User: The target is UPF0102 protein DCY07_01960 from Alphaproteobacteria.

Target sequence: MSKQAPHRTTRQKRGLLSYRRGHIAEFQCRIALWLKGYRIIAARYKTHQGEIDLIATRGNTLAFIEVKARRDQLAAAEAVTEAQKARLARTGNLFLARQRGFSRFTIRFDCMIVLPWRWPIHIENAFSPPTI

Starting nanobody, numbered sequentially: QVQLVESGGSLVQPGGSLRLSCAASGRTSSIDVYGWFRQAPGKEREFVAAILTSGGSTNYADSAKGRFTLSRDNTKNTVYLQMNSLKPDDTAVYYCAALTKSQIESVDGGGGYWGQGTQVTVSS

In silico complex, binder last:
Amino acid sequence: MSKQAPHRTTRQKRGLLSYRRGHIAEFQCRIALWLKGYRIIAARYKTHQGEIDLIATRGNTLAFIEVKARRDQLAAAEAVTEAQKARLARTGNLFLARQRGFSRFTIRFDCMIVLPWRWPIHIENAFSPPTI
Amino acid sequence: QVQLVESGGSLVQPGGSLRLSCAASGRTSSIDVYGWFRQAPGKEREFVAAILTSGGSTNYADSAKGRFTLSRDNTKNTVYLQMNSLKPDDTAVYYCAALTKSQIESVDGGGGYWGQGTQVTVSS
Repeated sequence: MSKQAPHRTTRQKRGLLSYRRGHIAEFQCRIALWLKGYRIIAARYKTHQGEIDLIATRGNTLAFIEVKARRDQLAAAEAVTEAQKARLARTGNLFLARQRGFSRFTIRFDCMIVLPWRWPIHIENAFSPPTI
Repeated sequence: QVQLVESGGSLVQPGGSLRLSCAASGRTSSIDVYGWFRQAPGKEREFVAAILTSGGSTNYADSAKGRFTLSRDNTKNTVYLQMNSLKPDDTAVYYCAALTKSQIESVDGGGGYWGQGTQVTVSS
């Protein structure tokens, strides 16, 4: 028995809602980072190898940040996938190759988790980049 | 284009209470978050409490939870920090700060609007 194909309008609405939640989540993360003394130096940094949601500095640390917008705490507990880690690492390395001034910085890979109507959870050093 | 003026700082005994006010003027409709920060002599400025203008969600530093309450009066463009059970460690200059939507979206990281601060001294 074949599954019924989803209605095109329903799929478009789900995609739009997902986009809006991601945009709102990023906005909330920027506020949370400001409260912690970070300076945002790039957002939605896109390359042919991938995209980094936020790049921020505080003191001598440069953090590449993956933002996860989730509906509930159960979904928020899911780990960053290996594919996401690899993409973040490749894109971060390209950022460092293109940008001067970060050679003495400590590089960190963070995750920020955003639930509805909650302040973001900031997980510093959420992962080490996978070996390529 | 936004100006913030703090008031209410005073000398108070340990265990006492104070209410700080931050009055915003100028293009206040663009403000998305208000925050309170503090800086003790010889220490770095630290976060105390923040409130989102949309929905009124609050966030508190661990040192403030259970003792401080942040609230906002929309009609007066004013935020308040009610500080109870004050301790000598709460002695600092308290700063009000605000971010607009455009500053939050800025890549070069606008530092926000800041008041000049109000002194709180808790001394036995």

Every structure and outcome here comes from a prediction model, with no binding measurements behind it.

The binder's Leu52, in CDR2, touches target Ile31 and Trp119. What does leucine 52 to isoleucine do?

Expert: It is expected to reduce affinity, so the starting design remains the parent. The mutant cannot be placed reliably on the target. Branching nearer the backbone may fit poorly between these hydrophobic residues.

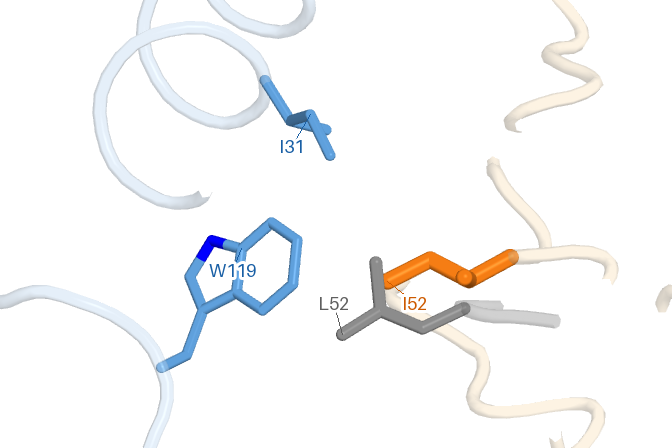
Leucine 52 to isoleucine, with the old side chain gray, the new one orange, and target Ile31 and Trp119 blue. In every panel, a dashed line is a polar contact in that particular model; the description keeps to bonds found in a majority of the models.

User: In CDR3, Leu99 rests against target Trp34. What about leucine 99 to alanine?

Expert: A large drop in affinity is expected, and the parent stays. No dependable binding mode emerges. In this parent, the leucine may be needed to cover the tryptophan ring.

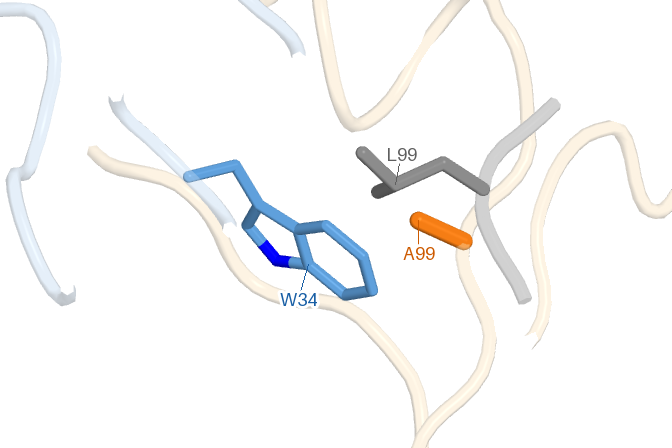
Leucine 99 to alanine, beside target Trp34.

User: The binder's Asp108 only grazes target Arg39 and Ile40. How does aspartate 108 to asparagine fare?

Expert: It is expected to enhance affinity, and this mutant becomes the parent. Asn108 forms a backbone-to-backbone hydrogen bond with target Ile40 and touches Ile41. Binder Val107 gains target Ala42, while binder Asp32 loosens from target Phe27. The neutral amide may help CDR3 settle along the target's strand.

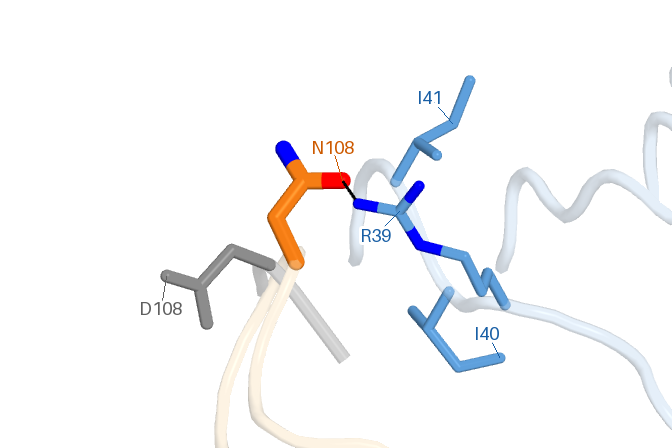
Aspartate 108 to asparagine, with target Arg39, Ile40 and Ile41.

User: Binder Val33 touches target Ile31 and Trp34, while binder Val107 and Asn108 lie along target Ile40 to Ala42. What if valine 33 to isoleucine, valine 107 to leucine and asparagine 108 to phenylalanine are combined?

Expert: Together they are expected to reduce affinity sharply, and none is kept. The complex becomes uncertain. Added bulk could crowd the interface, but no single mutation can be blamed.

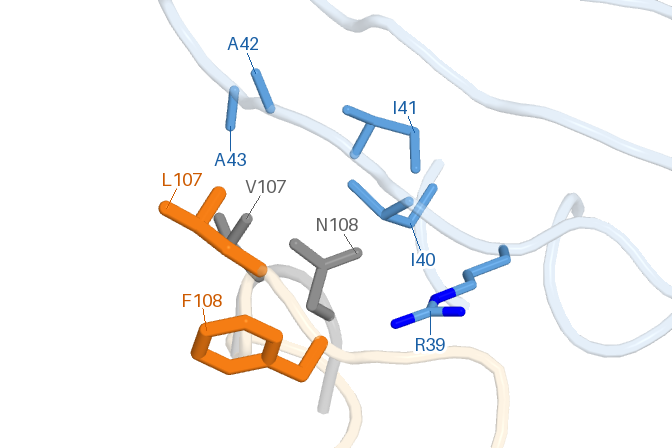
Valine 107 to leucine and asparagine 108 to phenylalanine, with target Arg39 through Ala43.

User: The backbone of binder Gly111 hydrogen-bonds to target Trp34. What follows from glycine 111 to lysine?

Expert: Affinity is expected to fall, so glycine stays. Lys111 hardly reaches the tryptophan, and the hydrogen bond shifts to binder Gly110. Binder Asp32 and Ala50 gain contacts, but Ala97 and Val107 lose target Trp34 and Ala42, respectively. A side chain here probably reshapes the loop.

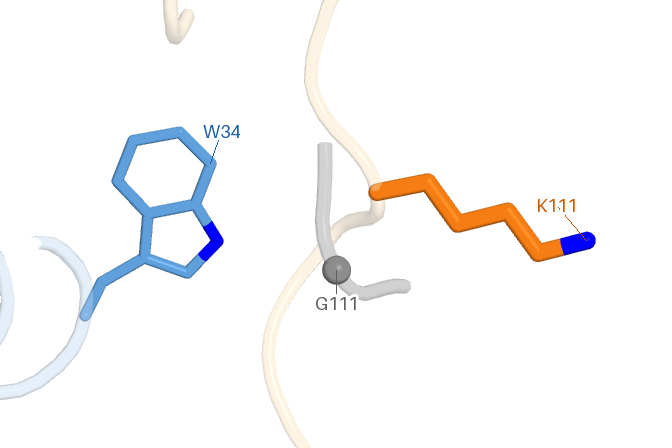
Glycine 111 to lysine, near target Trp34.

User: Binder Asn108 pairs with target Ile40 and touches Ile41. What about asparagine 108 to lysine?

Expert: This is expected to reduce affinity, and the parent is retained. Lys108 finds no lasting partner, and binder Val107 loses target Ile41 and Ala42. Repulsion from target Arg39 could be pushing the loop away.

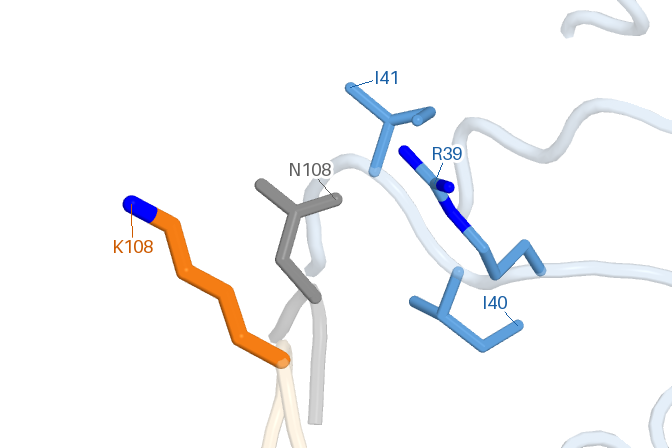
Asparagine 108 to lysine, with target Arg39, Ile40 and Ile41.

User: Binder Ile104 sits against Phe27, Arg30 and Ile31 on the target's helix, with a backbone hydrogen bond to Arg30. What does isoleucine 104 to phenylalanine do?

Expert: Much lower affinity is expected, so isoleucine stays. There is no trustworthy placement to inspect, though a rigid ring may suit this spot less than a branched aliphatic chain.

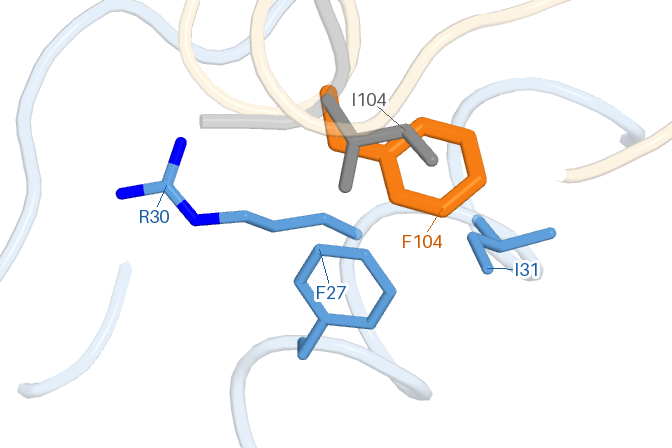
Isoleucine 104 to phenylalanine, overlaid on the parent's pose, with target Phe27, Arg30 and Ile31.

User: Binder Ala97 touches target Trp34. And alanine 97 to serine?

Expert: It is expected to reduce affinity greatly and is dropped. How the mutant would sit is unclear. A hydroxyl may be costly to bury here without a hydrogen-bond partner.

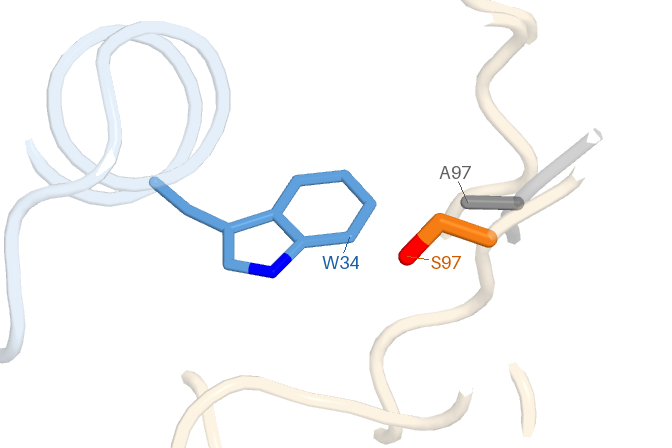
Alanine 97 to serine, beside target Trp34.

User: Binder Leu99 meets the same target Trp34. How about leucine 99 to tryptophan?

Expert: The expected loss of affinity is large, and the parent stands. No reliable complex is predicted, perhaps because a second indole ring has too little room.

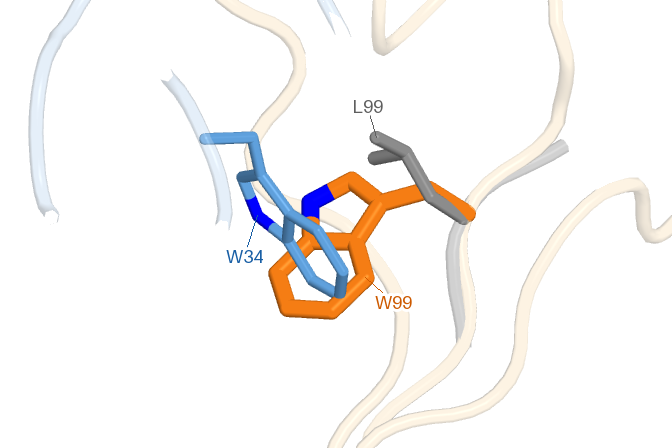
Leucine 99 to tryptophan, overlaid on the parent's pose, with target Trp34.

User: Binder Asp32 skims target Phe27, Leu99 touches target Trp34, and Val107 touches target Ile41 and Ala42. What happens with aspartate 32 to glutamine, leucine 99 to alanine and valine 107 to isoleucine together?

Expert: The combination is expected to enhance affinity, and all three enter the parent. Gln32 lies against target Phe27, while Ala99 and Ile107 keep their predecessors' partners. Target Trp34 gains contact with binder Ile104 and loses binder Phe37.

Alanine at 99 was very unfavorable alone in the starting design, so its effect seems to depend on context, which now also includes Asn108. Ile104 may supply some of the cover that leucine gave, but no one mutation can be credited.

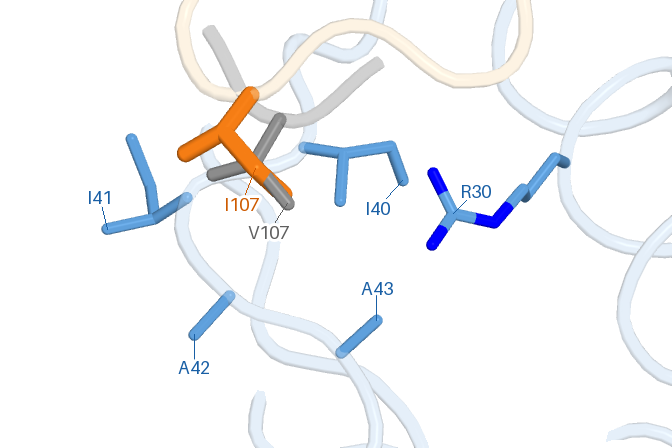
Valine 107 to isoleucine, with target Arg30 and Ile40 through Ala43.

User: Gly55, in CDR2, has no consistent contact with the target. What does glycine 55 to isoleucine do?

Expert: Affinity is expected to stay essentially unchanged, so the parent keeps glycine. Ile55 reaches target Trp117, and binder Asn108 adds a backbone hydrogen bond to target Arg39. The contacts do not explain why no benefit follows.

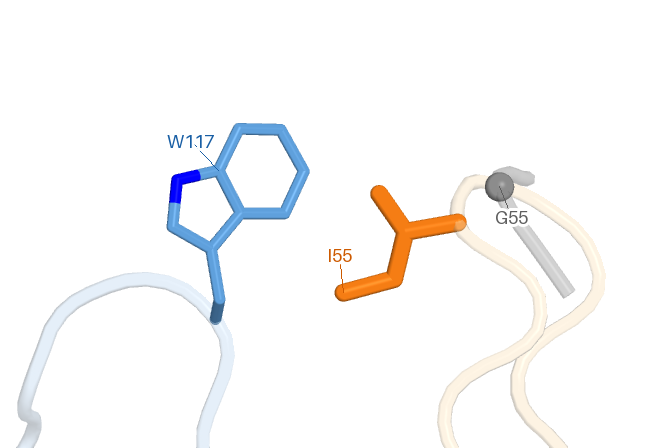
Glycine 55 to isoleucine, with target Trp117.

User: Nearby, binder Ser57 hydrogen-bonds to target Trp119. What about serine 57 to isoleucine?

Expert: Enhanced affinity is expected, making this mutant the parent. Ile57 lies across Trp117, Arg118 and Trp119 in a target loop. Binder Val33 gains target Leu35, though binder Thr58 loses its backbone hydrogen bond to target Trp119. Burying the loop's nonpolar surface probably outweighs the lost hydrogen bonds.

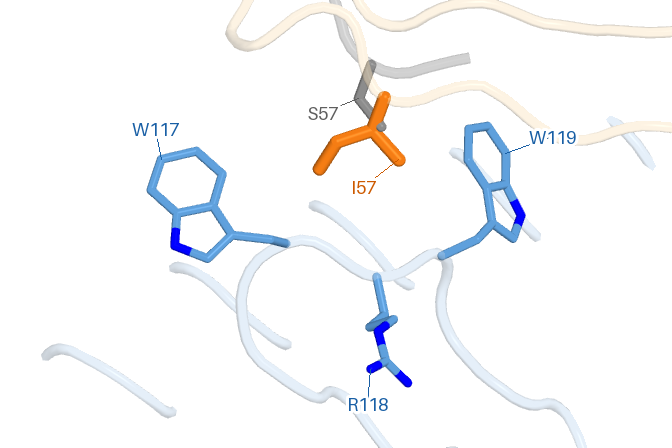
Serine 57 to isoleucine, with target Trp117, Arg118 and Trp119.

User: Val33, in CDR1, now touches target Ile31, Trp34 and Leu35. How does valine 33 to isoleucine fare alone?

Expert: It is expected to reduce affinity, so valine remains. Ile33 keeps those partners and reaches target Trp119, but binder Ile57 loses that tryptophan. The extra carbon may displace a more useful contact.

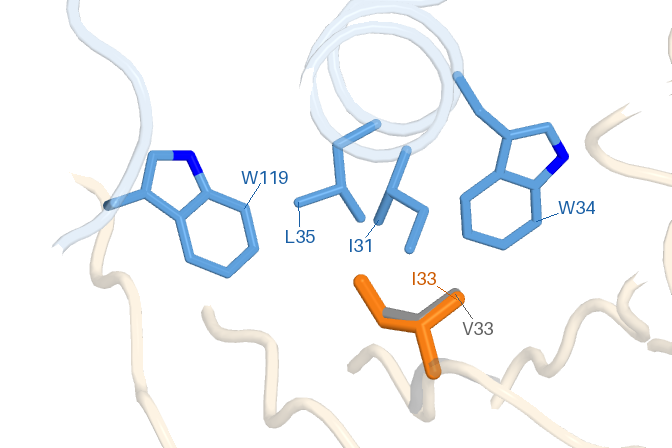
Valine 33 to isoleucine, with target Ile31, Trp34, Leu35 and Trp119.

User: Binder Ile104 now touches target Trp34 as well as Phe27, Arg30 and Ile31. What does isoleucine 104 to phenylalanine do in this parent?

Expert: A steep reduction in affinity is again expected, and the mutation is discarded. Phe104 retains the isoleucine's contacts, but neighboring Glu105 loses both target Phe27 and its backbone hydrogen bond to target Arg30. The ring seems to fit at its neighbor's expense.

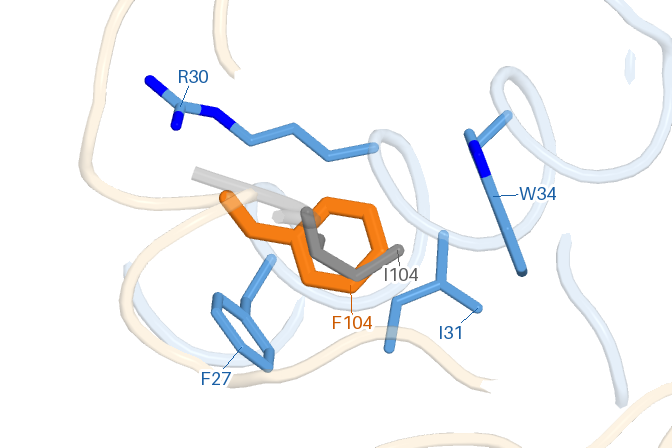
Isoleucine 104 to phenylalanine, with target Phe27, Arg30, Ile31 and Trp34.

User: Binder Ser106 lightly brushes target Arg30 and Ile40. And serine 106 to glutamate?

Expert: Little change in affinity is expected, and serine is kept. Glu106 only grazes target Ile40 and forms no salt bridge with Arg30, so it probably faces solvent.

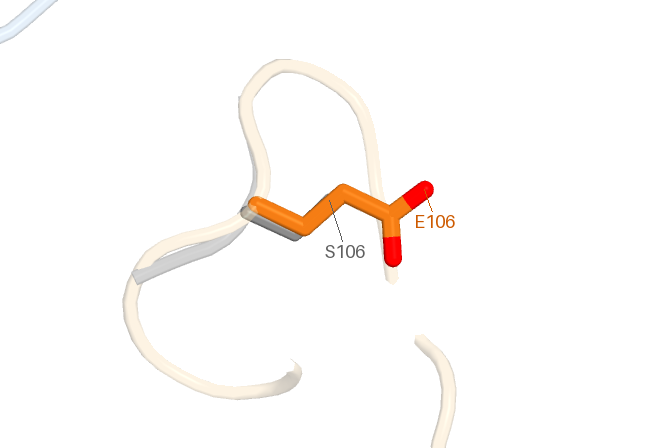
Serine 106 to glutamate, with no target residue near enough to draw.

User: Binder Gly111 still hydrogen-bonds through its backbone to target Trp34. What about glycine 111 to valine?

Expert: That is expected to reduce affinity substantially, so the parent is unchanged. Val111 loses the hydrogen bond and scarcely meets the tryptophan. As with lysine, the loop may need a shape that glycine adopts more easily.

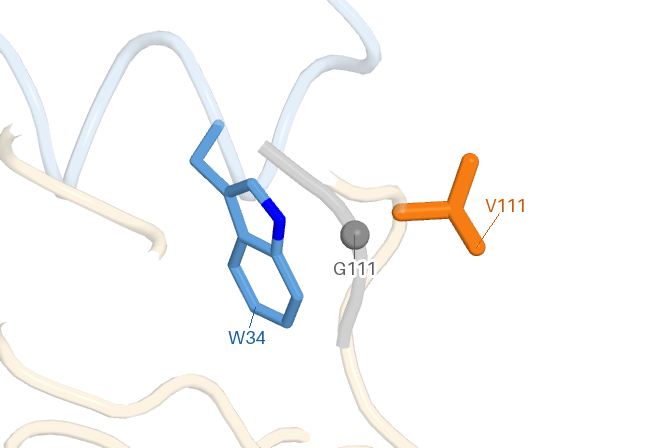
Glycine 111 to valine, near target Trp34.

User: Which design is best overall, and what does this target want from a binder?

Expert: The best combines aspartate 32 to glutamine, serine 57 to isoleucine, leucine 99 to alanine, valine 107 to isoleucine and aspartate 108 to asparagine. Its interface is confidently modelled, and its predicted affinity is far above that of the start.

Final sequence: QVQLVESGGSLVQPGGSLRLSCAASGRTSSIQVYGWFRQAPGKEREFVAAILTSGGITNYADSAKGRFTLSRDNTKNTVYLQMNSLKPDDTAVYYCAAATKSQIESINGGGGYWGQGTQVTVSS

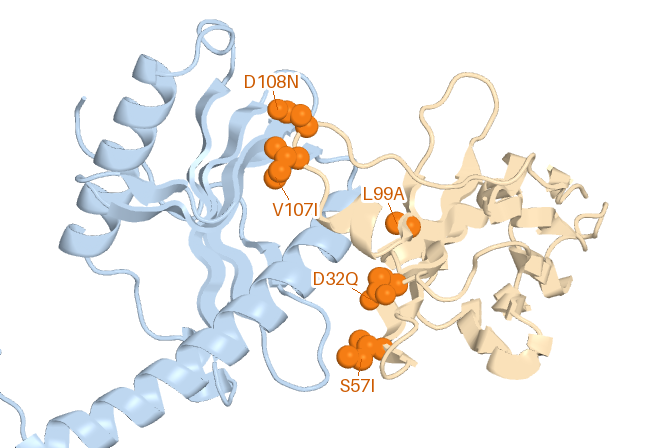
The final complex, with the target pale blue, the binder pale orange and the mutated side chains as orange spheres.

The predictions favor closely fitted nonpolar side chains over the target helix bearing Phe27, Ile31, Trp34 and Leu35. On the binder, that means valine at 33, leucine at 52 and isoleucine at 104, with framework Phe37 and Phe47 covering target Leu35. Alanine is preferred at binder position 97, and glycine at 111 preserves a backbone hydrogen bond to target Trp34. Binder Ala99 is favored only in combination with other changes.

Beside the helix, they favor hydrophobic binder Ile57 on the target's Trp117 to Trp119 loop. Along the target's Ile40 to Ala42 strand, they favor valine or isoleucine at binder position 107 and neutral asparagine at 108.

They argue against giving the binder aromatic rings at 99 or 104, isoleucine at 33 or 52, a hydroxyl at 97, a charge at 108 or a larger residue at 111. A new contact is not enough by itself, particularly when a neighbor loses one in return.